Q: What is the target, and where does the binder sit?

A: It is an acyltransferase from Gammaproteobacteria, possibly just one domain. The site is a largely hydrophobic helical stretch near the N-terminus, plus neighbouring loops. All structures and binding outcomes here are computed, with no experiment behind them.

Q: The target sequence is MTAIFPDVPFLMRLRGALYTLFVPKNKCGKNFQVSSNVVIKGVEYLFVGNDVYIGPNCVILLRNSLVLQDEVMIAPNCVIADGNHGLSGGSYRYAKGNNGPIFIGKGSWIAANCVILHTTKIGESTVIGAGSVISGDFKSNSIYVSHKPKKL

The starting minibinder, our first baseline, is MDFKSVEEAKEYFKEKFKDNLELLFELIRAAGSSGGLSAIKALIEILNEEQKKAFQGLVKKVENQ

Predicted starting complex, target first:
Amino acid sequence: MTAIFPDVPFLMRLRGALYTLFVPKNKCGKNFQVSSNVVIKGVEYLFVGNDVYIGPNCVILLRNSLVLQDEVMIAPNCVIADGNHGLSGGSYRYAKGNNGPIFIGKGSWIAANCVILHTTKIGESTVIGAGSVISGDFKSNSIYVSHKPKKL
Amino acid sequence: MDFKSVEEAKEYFKEKFKDNLELLFELIRAAGSSGGLSAIKALIEILNEEQKKAFQGLVKKVENQ
Repeated sequence: MTAIFPDVPFLMRLRGALYTLFVPKNKCGKNFQVSSNVVIKGVEYLFVGNDVYIGPNCVILLRNSLVLQDEVMIAPNCVIADGNHGLSGGSYRYAKGNNGPIFIGKGSWIAANCVILHTTKIGESTVIGAGSVISGDFKSNSIYVSHKPKKL
Repeated sequence: MDFKSVEEAKEYFKEKFKDNLELLFELIRAAGSSGGLSAIKALIEILNEEQKKAFQGLVKKVENQ
């Protein structure tokens, strides 16, 4: 029974191994755990430390660089995208945009439903609260939260 | 199929699938779904014997990780 559950440790490690088959050994640490329904495009831009966890339904789209240091935890439904589209002839579809590296420091926790955009650096031991859409620099040893709902 | 580590099993599996990347991509897609193991089992039915042994080796080593 445990071998057939989608998010048991065995299956999560199997997914991690399959997603990183072509990632060089020095860029992929041990015990990479990937939950169900995760999409990773551009794995050649991925660096994963030890004991990294990616929660279910995450989408990771890489054109530049993503570093997930040891013990980084990505909660469900997160989007990580290190690039965007520009405008050419009135259209965004095929136009090149900006891209820039994304770095998430050791032991940091990205809570559910976050969007991490290009050119983002998150320090060590830091929490990005659920529902955040972020880019830029976030200090180590910090807890960042999204805005609370406004009562009308 | 008694590998010393997951990394050793990955290298063996990668070598056995190097000429059939499309099938490898199908296995990756199946592993990403909520029914991943069932879909993976279905896909291994179309592997040749060498590829089956390679995949089983990877699975066994990951199981013991």

All substitutions are in the binder. What do Leu37→Arg and Leu58→Val do?

A: Leu37, in helix 3, grazes target Leu11, and Leu58, in helix 4, rests on target Leu14. The pair is predicted to diminish binding sharply, leaving no reliable pose. A charge beside one leucine and shorter reach toward another could both hurt.

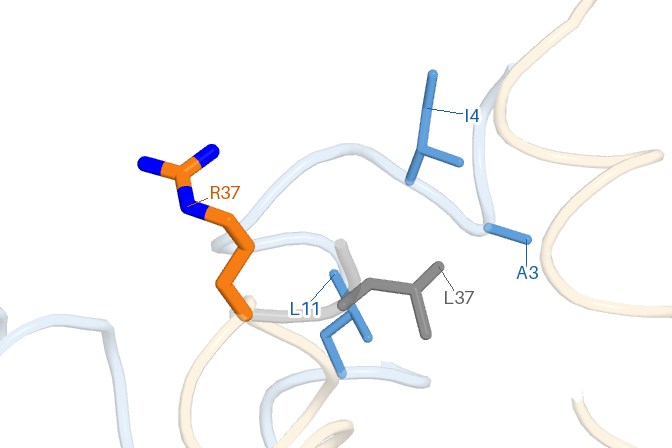
Leu37→Arg overlaid on the baseline pose near target Ala3, Ile4 and Leu11, with the old side chain gray, the new orange and the target blue. Dashes in these pictures mark polar contacts in a single prediction; the text follows the consensus of the predictions, so the two can differ.

Q: What about Glu26→Gln, Leu27→Met and Leu43→Phe?

A: These residues of helices 2 and 3 make no lasting target contact. Even so, the design is predicted to diminish binding greatly, and its placement becomes uncertain. The contacts offer no explanation.

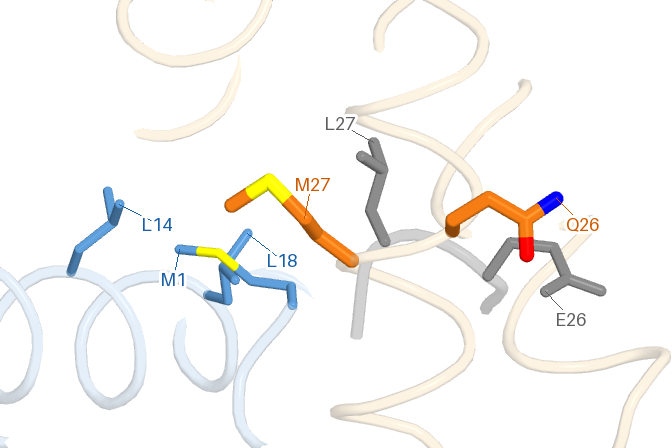
Leu27→Met and Glu26→Gln with target Met1, Leu14 and Leu18.

Q: And Phe3→Ile, Phe13→Leu and Leu21→Glu?

A: Only Phe13, in helix 1, engages the target, at its Leu18 and Leu21. Together they are predicted to boost binding, and become the baseline. Leu13 keeps target Leu21, while binder Leu58 gains target Ala17 and Leu18. Removing the ring may let helix 4 settle closer, though no substitution is tested alone.

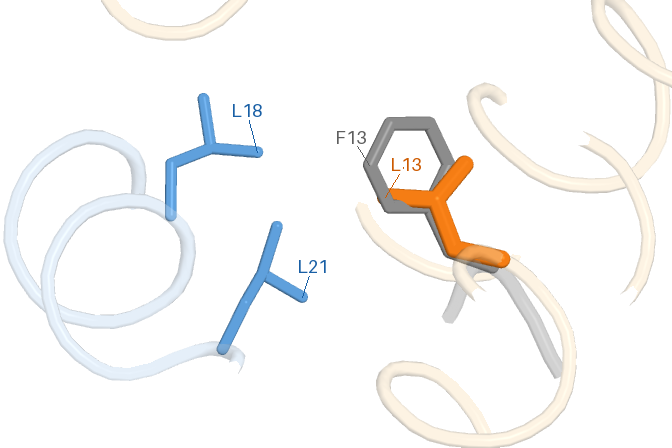
Phe13→Leu with target Leu18 and Leu21.

Q: How do Glu7→Ile, Ala31→Asp and Phe55→Val fare?

A: Glu7 lies against target Lys25, Ala31 makes a backbone hydrogen bond to target Arg15, and Phe55 covers target Leu14 and Leu18. The trio is predicted to diminish binding steeply, with no dependable pose. Losing a favorable charge pairing, crowding position 31 or shrinking a hydrophobic contact could each contribute.

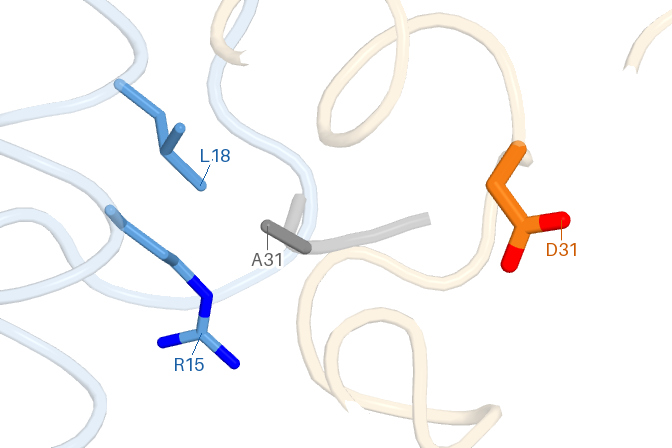
Ala31→Asp overlaid on the baseline pose near target Arg15 and Leu18.

Q: Suppose we take Ala31→Tyr, Ser34→Ile and Gln65→Lys?

A: Ala31 bonds to target Arg15, and loop residue Ser34 brushes target Asn37. Terminal Gln65 touches target Lys30 and hydrogen-bonds to the target's Asn31 backbone. This set is predicted to diminish binding greatly, and no clear pose emerges. Tyrosine may be too bulky, and Lys65 may repel target Lys30.

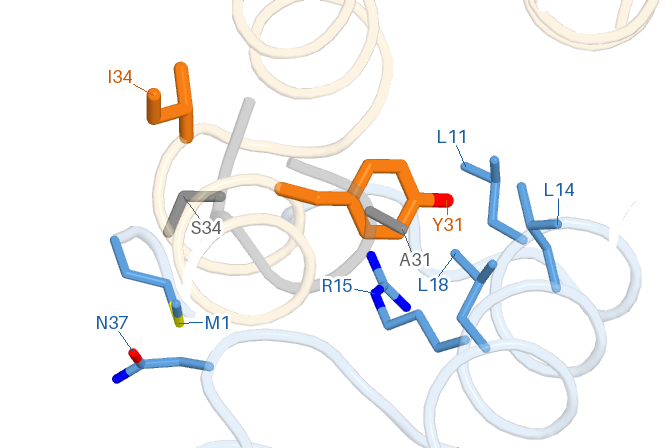
Ala31→Tyr and Ser34→Ile with target residues including Arg15, Leu18 and Asn37.

Q: What of Ile28→Leu, Glu63→Lys and Gln65→Met?

A: Ile28, in helix 2, nestles against target Leu18, Tyr19 and Leu21. Glu63 meets target Phe10, and Gln65 target Lys30 and Asn31. Binding is predicted to diminish sharply, without a trustworthy pose. Altered branching at 28, charge reversal at 63 and loss of the amide at 65 are all suspects.

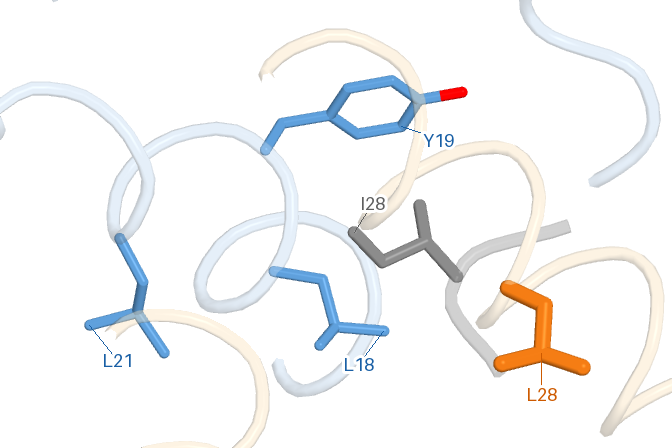
Ile28→Leu with target Leu18, Tyr19 and Leu21.

Q: And Lys14→Glu, Ala31→Ser and Gln65→Lys?

A: Lys14 lies across target Leu21 and Phe22, hydrogen-bonding to the former's backbone. Ala31 and Gln65 have the contacts just described. These are predicted to diminish binding heavily, leaving the pose unresolved. Glutamate cannot ordinarily donate a hydrogen bond to a backbone carbonyl as lysine can, which may be part of the cost.

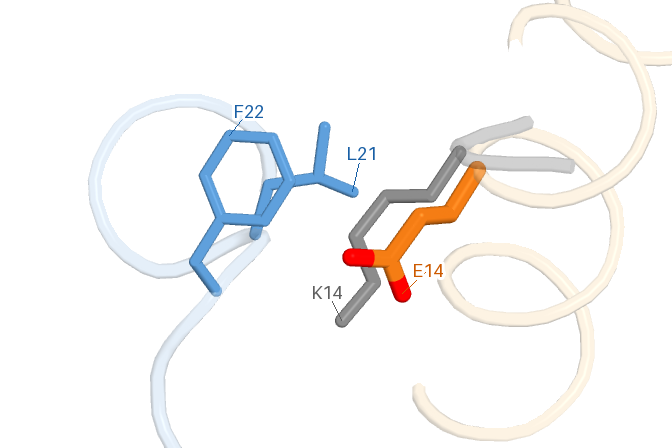
Lys14→Glu with target Leu21 and Phe22.

Q: What happens with Leu13→Val, Ile28→Leu and Val62→Leu?

A: Leu13 and Ile28 share target Leu21, while Val62 touches target Phe10 and Arg13, with a backbone hydrogen bond to the latter. The combination is predicted to diminish binding. Val13 only skims target Leu21, and Leu28 loses it. Leu62 shifts to target Leu14 and Ala17, while binder Leu58 and Val59 lose target Leu14. The longer side chain may displace its neighbours.

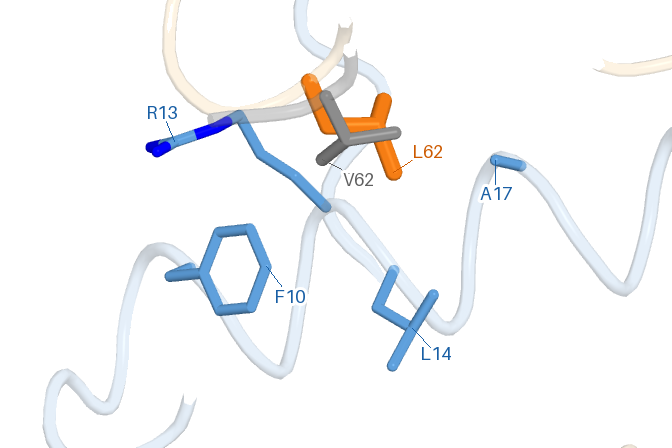
Val62→Leu with target Phe10, Arg13, Leu14 and Ala17.

Q: How about Glu7→Tyr, Leu13→Phe and Ile28→Val?

A: Glu7 touches target Lys25, and the other two meet target Leu21. This design is predicted to diminish binding. Tyr7 retains its partner, but the shorter Val28 no longer reaches target Leu21. Phe13 regains target Leu18 as binder Leu58 loses target Ala17 and Leu18, suggesting that the ring and Leu58 compete for space.

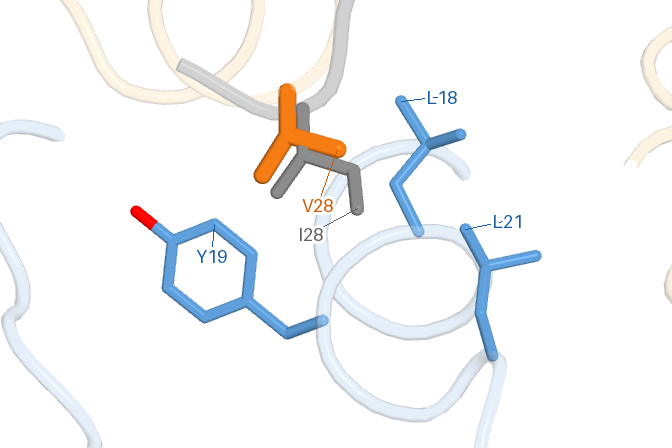
Ile28→Val with target Leu18, Tyr19 and Leu21.

Q: What do Ile46→Thr and Gly57→Ala do?

A: Sitting in helices 3 and 4, neither original residue contacts the target consistently. The pair is predicted to boost binding and is carried forward. The replacements add no contacts to explain this, though alanine favors helices more than glycine and may steady helix 4.

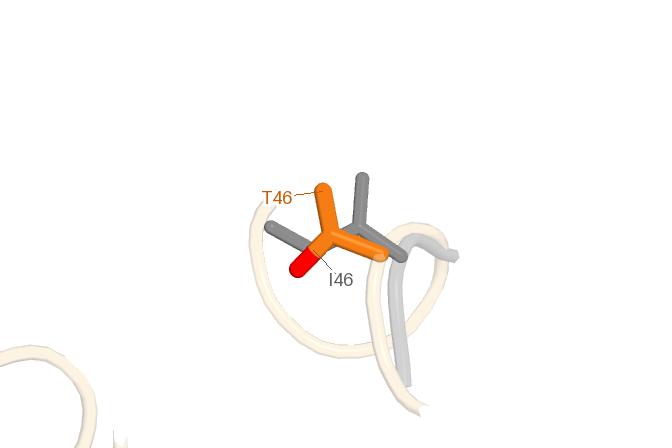
Ile46→Thr, with no target residue close enough to draw.

Q: And Leu43→Gln, Lys61→Gln and Asn64→Glu?

A: These helix 3 and 4 residues have no regular target partner. They are predicted to boost binding, giving a new baseline. The replacements also stay off the target, but binder Val62 gains target Leu14 and binder Ile28 loses target Leu18. Any benefit is probably indirect, perhaps through how the helices sit.

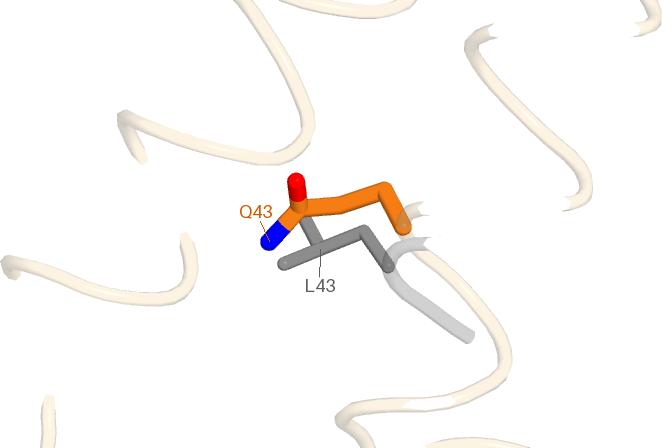
Leu43→Gln, with no target residue near enough to show.

Q: What about Leu13→Phe, Val62→Tyr and Glu63→Met?

A: Leu13 touches target Leu21, Val62 fits among target Phe10, Arg13 and Leu14, and Glu63 adjoins target Phe10. Binding is predicted to diminish greatly, with no credible pose. Tyrosine may overfill the valine's space, although the other substitutions could contribute.

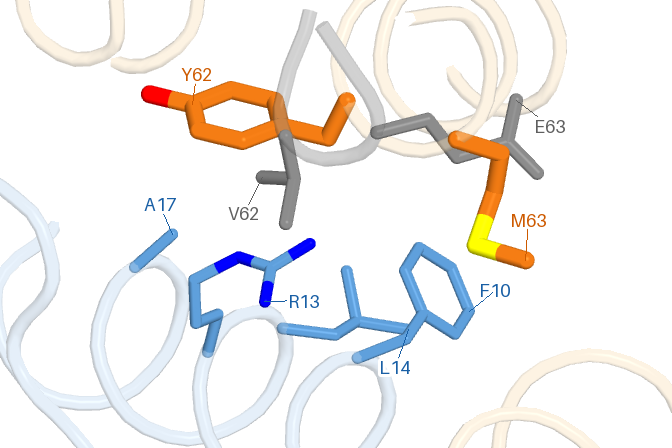
Val62→Tyr and Glu63→Met overlaid on the baseline pose near target Phe10, Arg13, Leu14 and Ala17.

Q: How do Leu24→Phe and Gly32→Thr fare?

A: In helix 2, Leu24 leans on target Leu21 and Phe22, and Gly32 hydrogen-bonds to target Asn37, backbone to backbone. The two are predicted to diminish binding severely. Those contacts survive, and Thr32 adds target Arg15 and Tyr19. However, binder Phe25 loses target Phe22, and binder Ile28 loses target Tyr19 and Leu21. Extra bulk may wedge the helix away.

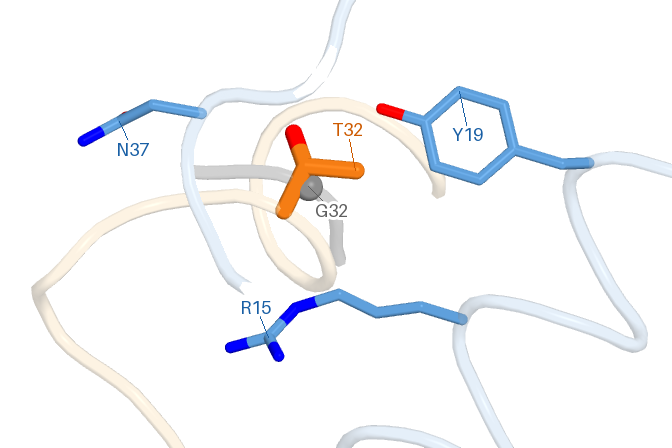
Gly32→Thr with target Arg15, Tyr19 and Asn37.

Q: And Val6→Tyr, Ser34→Ala and Ile40→Met?

A: Val6 grazes target Ala17, Ile40 skims target Leu11 and Leu14, and Ser34 has a backbone hydrogen bond to target Asn37. This trio is predicted to diminish binding sharply. Tyr6 settles on target Ala17 and Met40 on target Phe5 and Leu14, but Ala34 loses the hydrogen bond. Binder Phe55 and Leu58 lose target Leu18 and Leu14 respectively, so the new packing may come at helix 4's expense.

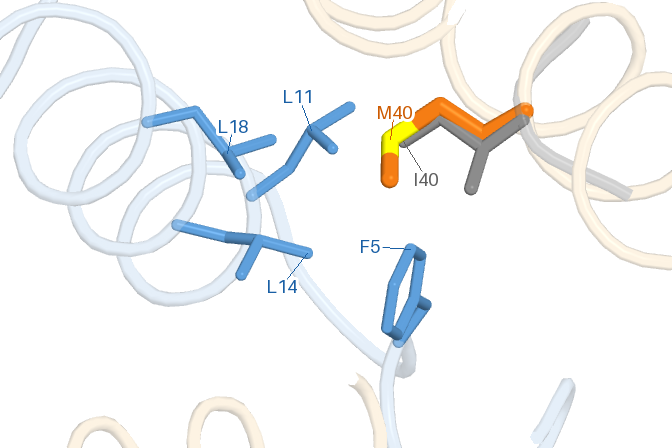
Ile40→Met with target Phe5, Leu11, Leu14 and Leu18.

Q: What of Ile40→Val and Phe55→Glu?

A: Ile40 lightly touches target Leu11 and Leu14, and Phe55 covers target Leu18. The pair is predicted to diminish binding steeply, leaving no settled pose. A carboxylate against leucine seems the likelier cause, since burying charge is costly.

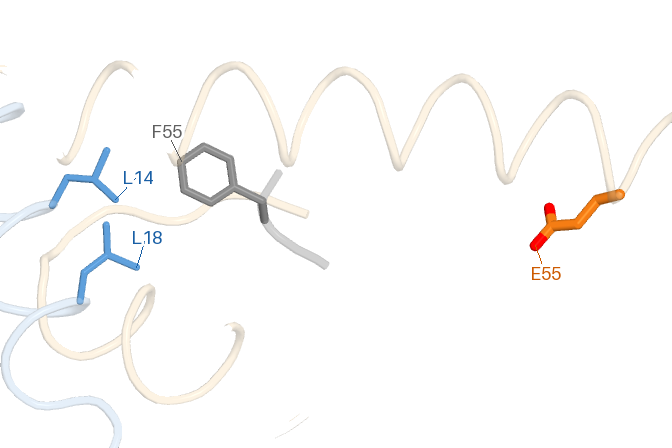
Phe55→Glu overlaid on the baseline pose near target Leu14 and Leu18.

Q: And Lys14→Ile, Ile28→Val and Val62→Tyr?

A: Lys14 holds target Leu21 and Phe22, Ile28 target Tyr19 and Leu21, and Val62 target Phe10, Arg13 and Leu14. Binding is predicted to diminish greatly, and the pose is unreliable. A lost side-chain hydrogen bond, shorter reach and crowding may all play a part.

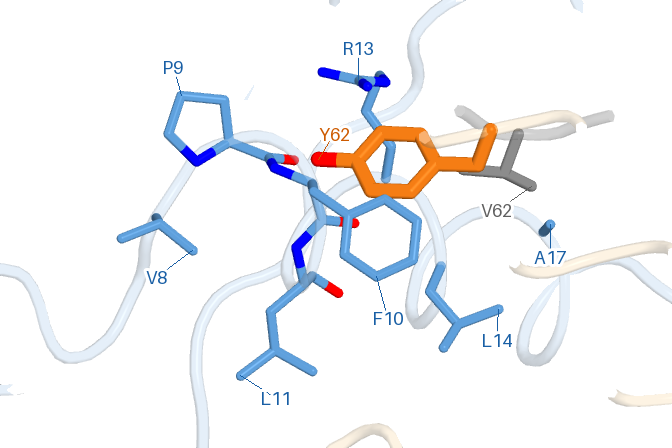
Val62→Tyr overlaid on the baseline pose near target residues including Phe10, Arg13 and Leu14.

Q: Which design is best overall?

A: The one carrying Phe3→Ile, Phe13→Leu, Leu21→Glu, Leu43→Gln, Ile46→Thr, Gly57→Ala, Lys61→Gln and Asn64→Glu. These are predicted to boost binding greatly over the start, with a confidently modelled interface.

Its sequence is MDIKSVEEAKEYLKEKFKDNEELLFELIRAAGSSGGLSAIKAQIETLNEEQKKAFQALVKQVEEQ

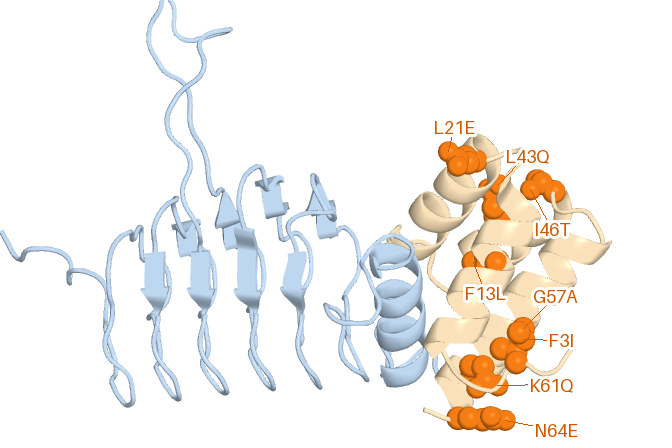
The final complex, with the target pale blue, the binder pale orange and side chains differing from the start as orange spheres.

Q: What does this target want from a binder?

A: The predictions favor closely fitted hydrophobic side chains along the target's helical stretch. Binder Phe55, Leu58, Val59 and Val62 cover target Phe10, Leu14, Ala17 and Leu18, with binder Leu37 on target Leu11. Binder Leu13, Leu24, Phe25 and Ile28 gather around target Tyr19, Leu21 and Phe22.

At the edges, they favor binder Lys10 and Lys14 hydrogen-bonding to target Thr20 and Leu21, and binder Glu7 beside target Lys25. Small binder residues Ala31, Gly32 and Ser34 offer backbone hydrogen bonds to target Arg15 and Asn37. Away from the interface, helix-friendly or polar substitutions can help.

The predictions disfavor extra bulk at binder positions 31, 32 and 62, charge at 37 or 55, and replacing Lys14 or Ile28. Because substitutions come in groups, each of these preferences is an inference.